# Substitutions at a nanobody's interface with a DUF1904 protein

The target is a DUF1904 family protein from Catenovulum.

Target sequence: MPHLRLYAVPEEAAVAASETLLPKLAEIVDCPLDYFTLQLVNSTFYSAGKKVCGEPYIDVHWFAREQAVQDKFAACVQEFFLPYFSGQDITCVFTTLEGKDYYENGVHY

Starting nanobody, numbered sequentially: EVQLVESGGGLVQAGGSLRLSCVASGIDRGLHLVAWYRQPPGNERDWVATIRGDRLYYADSVKGRFTVSRDNAKNTLYLQMNSLEPEDTATYYCWDEVDNIWGQGTLVTVSS

Co-folded model of the target and the binder:
């Protein structure tokens, strides 16, 4: 059940990700594409009292898999976004969901 | 500790039917995100069907032939397989995504 949030990513990259990245990730996880959600999160970055340009940040919330699957997932994300960002670091972070903390229609998993 | 045990596999002629069961132990939360996978001989494990909350999902290769269901009072996941084809020959596994737990599998062989 991967939920992806994209920060400091151009909208055209988010649109393209929804068409080509998510299907590749669904193959890596071996699950239906409908498991995925993709959000573009508008955000403002600050450093030393000033607004700065943010670097791309991909936040993945999921029910965890083996490290090898997670590594393939992260590599696929990196490969996809790299052409959109010259010389910037791309950050991909995974947050493990717990069934007792994940509610859908008022009922936890 | 959560454990999943599949049963109901066997030898069946093409066009036949089988019902697989997966009994979960050590679960107090119910089966809310559970799936069937299969591994054909000499091939990788493939997704078959999923229950997500009240939603049901099927691989294209099994739509209309297979039905996934559950009985949370018995902590049991079911796979009803109809109109079986030789290509359905595989070891069938159940999976609980919430805790990432797999069963040990039950073999289904479909003869022509």
């Amino acid at each position: 059940m991967p939920h992806l949030r994209l920060y400091a990513v151009p909208e055209e990259a988010a649109v393209a990700a929804s068409e080509t990245l998510l299907p590749k990730l669904a193959e890596i996880v071996d699950c239906p594409l409908d498991y995925f959600t993709l959000q573009l999160v508008n955000s403002t970055f600050y450093s030393a009292g000033k607004k700065v340009c943010g670097e791309p940040y991909i936040d993945v919330h999921w029910f965890a898999r083996e490290q090898a699957v997670q590594d393939k997932f992260a590599a696929c994300v990196q490969e996809f976004f790299l052409p959109y960002f010259s010389g910037q670091d791309i950050t991909c972070v995974f947050t493990t969901l717990e069934g007792k903390d994940y509610y859908e229609n008022g009922v936890h998993y | 500790e959560v454990q999943l045990v599949e049963s109901g596999g066997g030898l069946v002629q093409a066009g036949g039917s089988l019902r697989l069961s997966c009994v979960a132990s050590g679960i107090d939360r119910g089966l809310h995100l559970v799936a069937w996978y299969r591994q054909p001989p000499g091939n990788e494990r493939d997704w078959v069907a999923t229950i997500r909350g009240d939603r049901l999902y099927y691989a294209d290769s099994v739509k209309g032939r297979f039905t996934v269901s559950r009985d949370n009072a018995k902590n049991t996941l079911y796979l009803q397989m109809n109109s079986l084809e030789p290509e359905d020959t595989a070891t069938y596994y159940c999976w609980d995504e919430v805790d990432n737990i797999w069963g040990q599998g039950t073999l289904v062989t479909v003869s022509s």

All structures and effects described here are computed predictions, with nothing measured in a lab.

## CDR2 and CDR1

What do T50W and G53Q do together in CDR2?

They are predicted to boost binding greatly, and this mutant becomes the template for further substitutions. T50 hydrogen-bonds to target Y35, whereas the broad W50 ring lies against target C31, P32 and Y35. G53 only grazes target Y109, while Q53 rests on it and hydrogen-bonds to the target's V107 backbone. Both plausibly fill empty space, but their contributions cannot be separated.

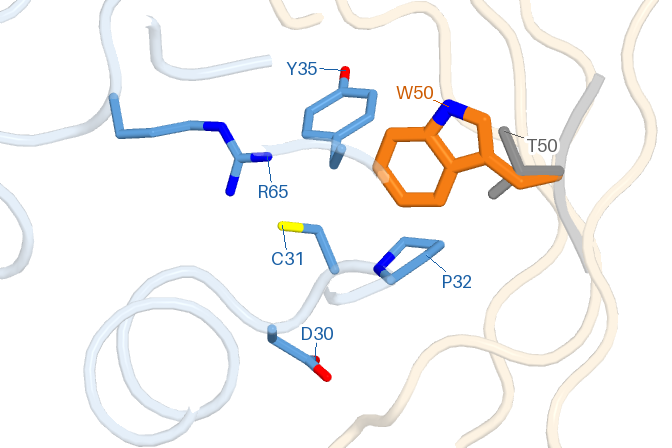
T50W, with the old side chain gray, the new one orange, and target D30, C31, P32, Y35 and R65 blue. In every panel, a dashed line is a polar contact in that particular model; the text follows the consensus of the predictions, so the two can differ.

Does D54S, also in CDR2, make a difference?

Predicted binding is about the same, so the template stays. Neither aspartate nor serine keeps a steady contact with the target, which may be why the charge matters little.

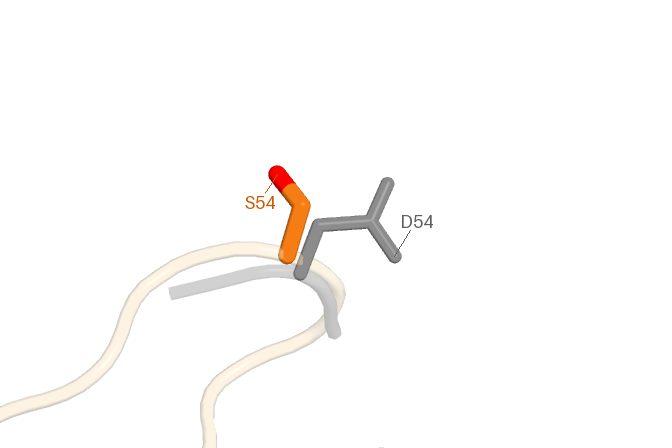
D54S, with no target residue near enough to draw.

How does the CDR2 pair W50T and Q53R fare?

It underperforms badly in silico and is dropped. The mutant cannot be placed reliably on the target, so its contacts are unknown. Losing the tryptophan's packing, replacing the glutamine, or both could be responsible.

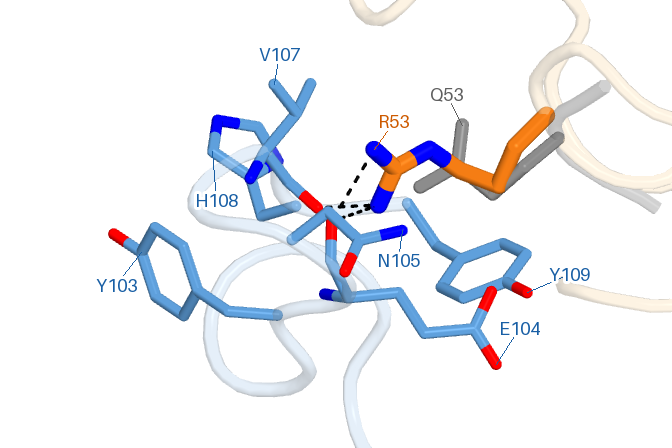
Q53R near target E104, V107, H108 and Y109.

What happens with L33N in CDR1 plus R55P in CDR2?

This mutant is predicted to bind worse and is set aside. L33 sits among target M1, Y35, F63 and Y109, but polar N33 keeps only Y109. R55 has no steady contact in this template, and P55 just brushes target Y35. Lost hydrophobic packing is a likely cause, though proline could also distort CDR2.

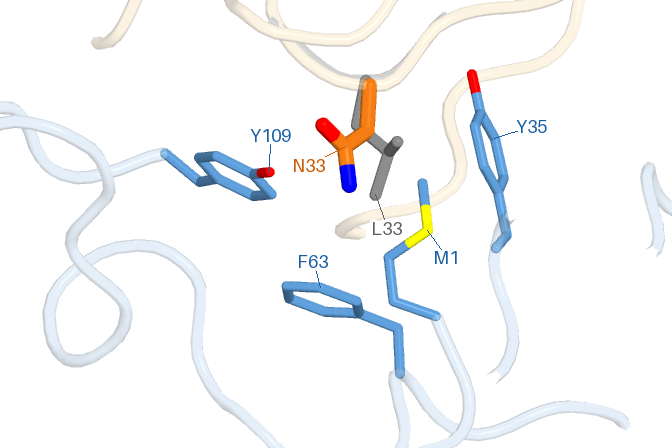
L33N among target M1, Y35, F63 and Y109.

What if G30D adds a charge to CDR1?

The prediction is essentially unchanged, and the template keeps glycine. Neither residue engages the target consistently.

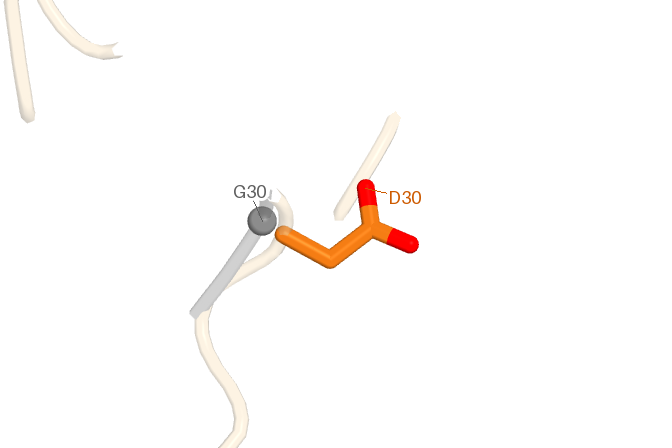
G30D, with no target residue within drawing range.

How does R55K in CDR2 compare?

It performs on a par with the template in silico and is not adopted. Neither positive side chain has a steady target partner. Nanobody R52 loses its contacts with target Y109 at no evident cost.

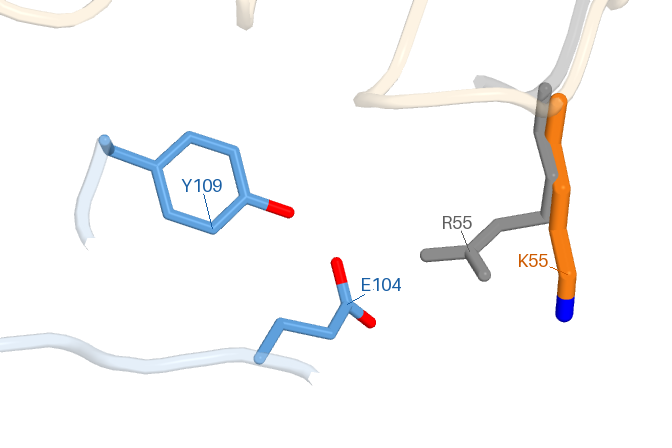
R55K with target E104 and Y109.

What does L33Y do in CDR1?

It is predicted to diminish binding, so leucine stays. Tyrosine reaches target Y102 and hydrogen-bonds to target E104, but gives up the leucine's contacts with Y35 and F63. Nanobody R52 also leaves target Y109. The new polar bond apparently cannot make up for a poorer fit in this hydrophobic cluster.

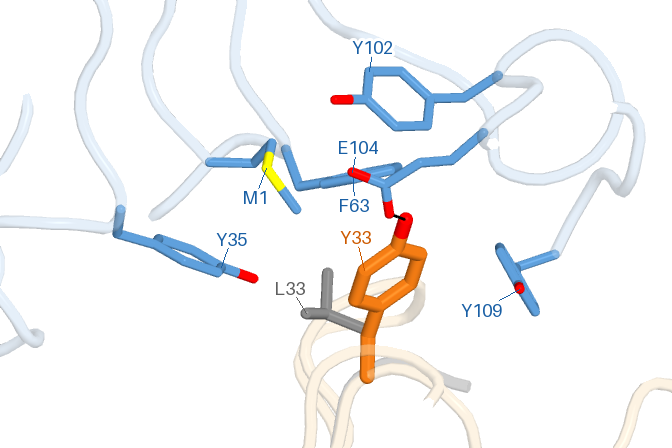
L33Y among target M1, Y35, F63, Y102, E104 and Y109.

And R52V in CDR2?

The mutant is predicted to bind better and becomes the template. Valine keeps the arginine's packing against target M1, Y35 and Y109, while losing its salt bridge to E104 and hydrogen bond to Y109. A compact nonpolar side chain may suit these neighbours better than a long, flexible one whose charge is costly to bury.

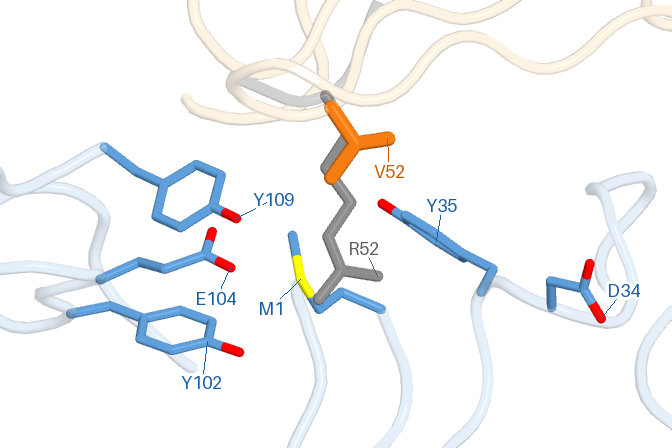
R52V beside target M1, Y35, E104 and Y109.

## Across the three loops

What comes of combining W50M in CDR2 with E97W in CDR3?

The pair is predicted to diminish binding sharply and is not kept. M50 touches the same target residues as W50. W97 gains packing and a hydrogen bond to the target's F63 backbone, but forfeits the glutamate's salt bridge to target R65 and hydrogen bond to target Y35. Those polar losses may matter, as may methionine's smaller surface.

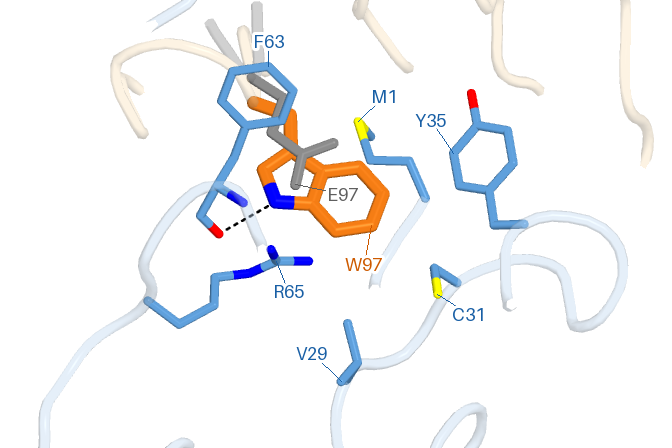
E97W with target V29, C31, Y35, F63 and R65.

How about R29A in CDR1 with W50D in CDR2?

This mutant is predicted to bind far worse, leaving the template unchanged. Position 29 only skims target H108 and Y109, before and after. D50 hydrogen-bonds to target Y35 but loses C31 and P32, and framework W47 loses packing too. Placing a charge against this largely nonpolar patch is a plausible cause, although R29A may contribute.

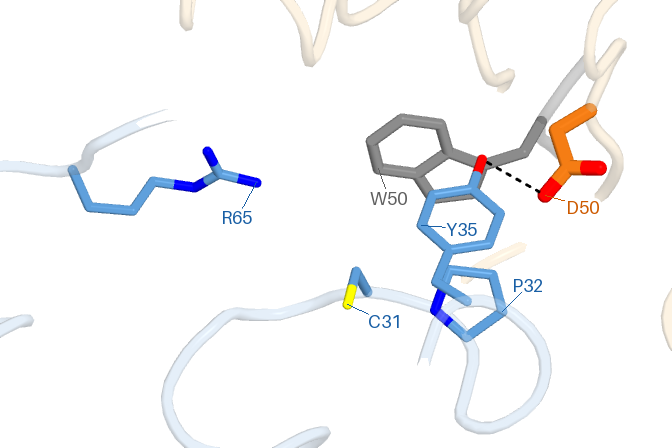
W50D beside target C31, P32, Y35 and R65.

What is the effect of L33F in CDR1?

It underperforms in silico and is discarded. Phenylalanine gains target Y102 but loses M1 and Y35, while nanobody V52 parts from target M1 and Y109. The rigid ring seems to disturb packing that leucine allows.

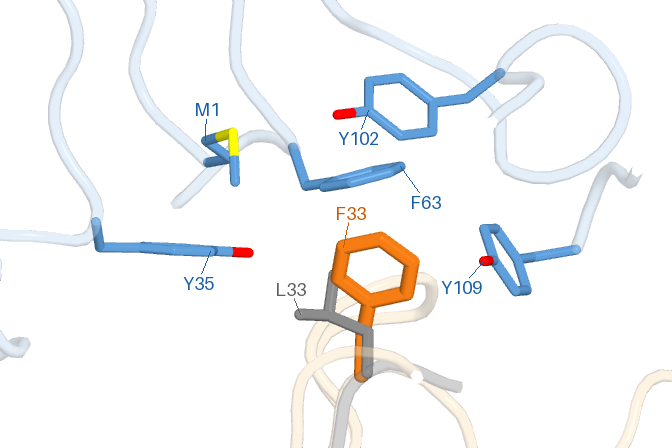
L33F among target M1, Y35, F63, Y102 and Y109.

Does H32W, next door in CDR1, change anything?

Predicted binding holds about level, and histidine stays. Both rings lean on target Y109, so the extra bulk finds no new partner. A new hydrogen bond from nanobody Q53 to the target's E104 backbone brings no clear benefit.

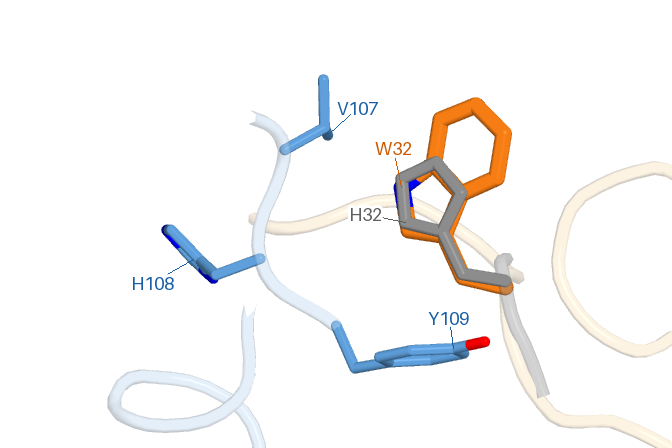
H32W near target V107, H108 and Y109.

What follows from R29F in CDR1?

The substitution is predicted to diminish binding severely and is left behind. R29 makes only glancing contact with target H108 and Y109, yet the mutant has no dependable bound arrangement. The contacts do not explain so large an effect.

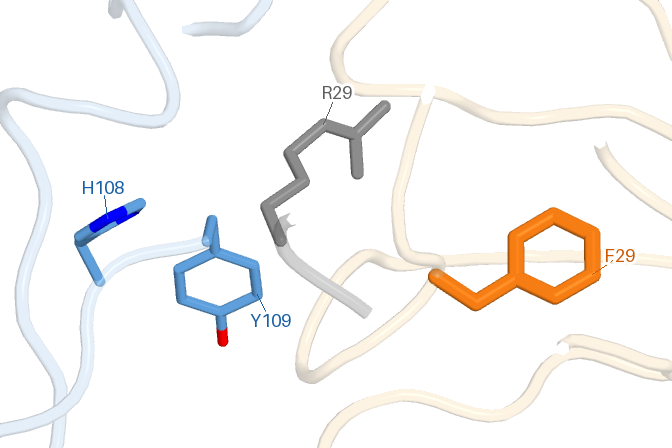
R29F laid onto the template's pose, beside target H108 and Y109.

How does L33W in CDR1 turn out?

It is predicted to bind far worse, so the template retains L33. Tryptophan keeps all of leucine's partners, adds target Y102 and hydrogen-bonds to target Y109. However, nanobody V52 again loses target M1 and Y109. Crowding is a reasonable inference: a residue can touch more of the target while spoiling its neighbour's fit.

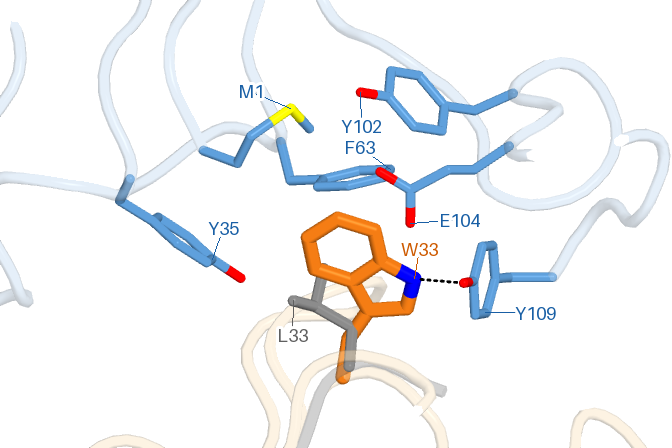
L33W among target M1, Y35, F63, Y102 and Y109.

## CDR3 and CDR2

What does V98E bring to CDR3?

The mutant underperforms in silico, and valine stays. Both side chains lie against target Y109, but glutamate gains no salt bridge to offset its charge. Nanobody L33 also loses target Y35, and Q53 loses target E104, suggesting a wider disturbance.

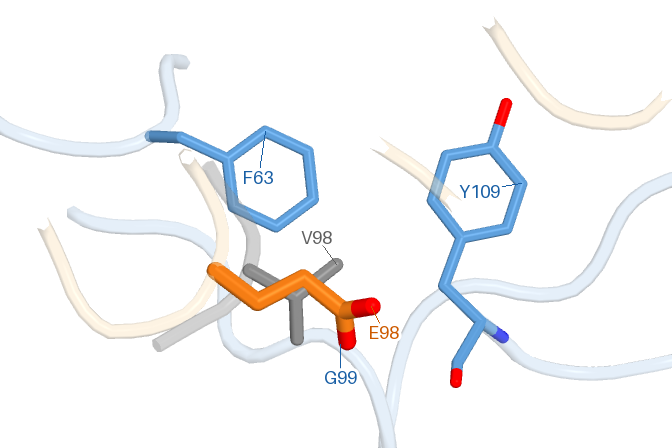
V98E near target F63, G99 and Y109.

What about Y57K in CDR2?

It is predicted to diminish binding and is not carried forward. Tyrosine rests against target P32 and D34, while lysine keeps P32 and forms a salt bridge with D34. That charge pair may be worth less than the ring's packing, and nanobody E97 also loses its hydrogen bond to target Y35.

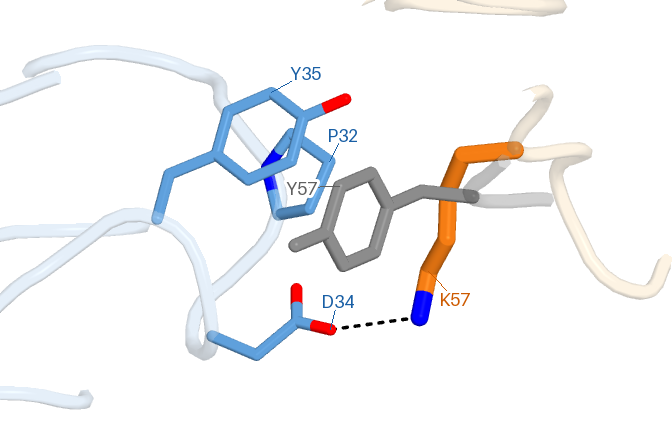
Y57K beside target P32, D34 and Y35.

How do W50T and Q53R fare now that the template carries V52?

Again the pair underperforms by a wide margin in silico and is dropped. T50 retains target Y35 but loses C31 and P32, and framework W47 comes away from target D30 and C31. R53 keeps the glutamine's contacts with target E104 and Y109 and adds V107. This points toward the lost tryptophan, without ruling out harm from arginine.

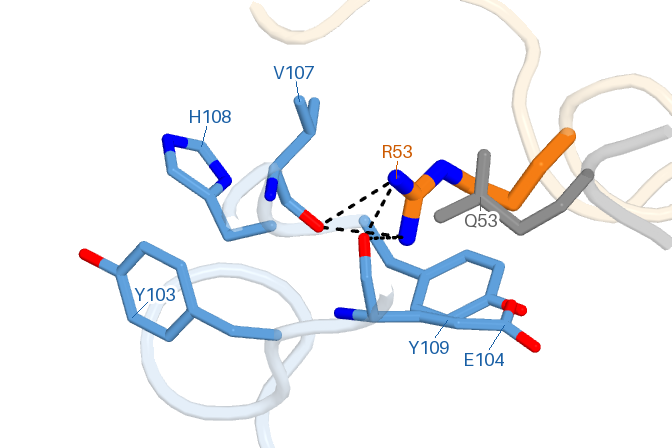
Q53R with target Y103, E104, V107, H108 and Y109.

What happens with W95Y in CDR3?

It is predicted to boost binding greatly and joins the template. Tyrosine preserves the tryptophan's packing against target R65 and adds a hydrogen bond to it. Elsewhere in CDR3, E97 hydrogen-bonds to the target's M1 backbone, V98 meets target F63, and N100 hydrogen-bonds to target E66. The smaller ring may let the whole loop settle more closely.

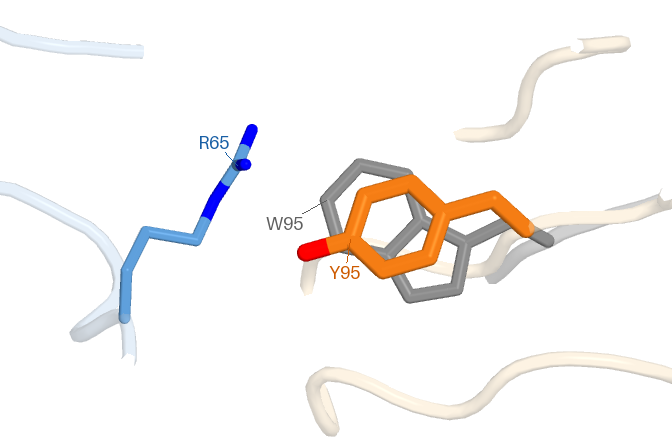
W95Y beside target R65.

## The whole interface

The best design carries T50W, R52V, G53Q and W95Y, and is predicted to bind far better than the starting nanobody.

Its sequence: EVQLVESGGGLVQAGGSLRLSCVASGIDRGLHLVAWYRQPPGNERDWVAWIVQDRLYYADSVKGRFTVSRDNAKNTLYLQMNSLEPEDTATYYCYDEVDNIWGQGTLVTVSS

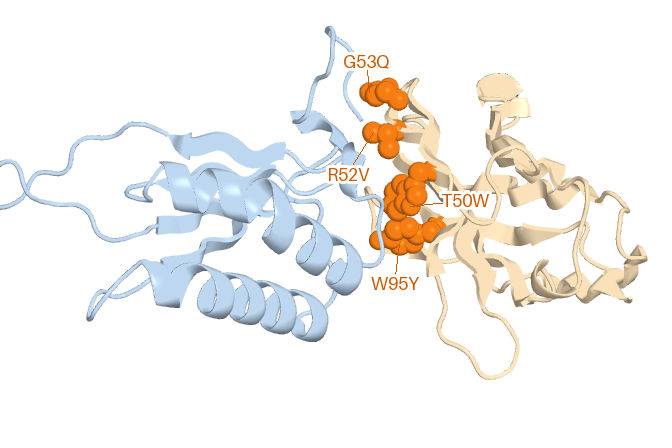
The final complex, with the target pale blue, the nanobody pale orange and the substituted side chains as orange spheres.

What does this target want from a binder?

The predictions favor well-fitted nonpolar side chains against target M1, Y35, F63 and Y109, supplied by nanobody L33, V52 and V98. Around target P32, they favor the aromatic surface of nanobody W50 and Y57, alongside framework W47. Nanobody Q53 covers target E104 and Y109, although neither position 50 nor 53 is ever changed alone. At target R65, the favored arrangement is a hydrogen-bonding tyrosine at nanobody position 95, probably supported by the negative charge of E97.

On the nanobody, the predictions argue against aromatic rings at 33, phenylalanine at 29, lysine at 57 and glutamate at 98. Paired substitutions also caution against asparagine at 33 and against replacing W50 or E97. Overall, they favor side chains that preserve the surrounding packing over those that gain a hydrogen bond or salt bridge at its expense.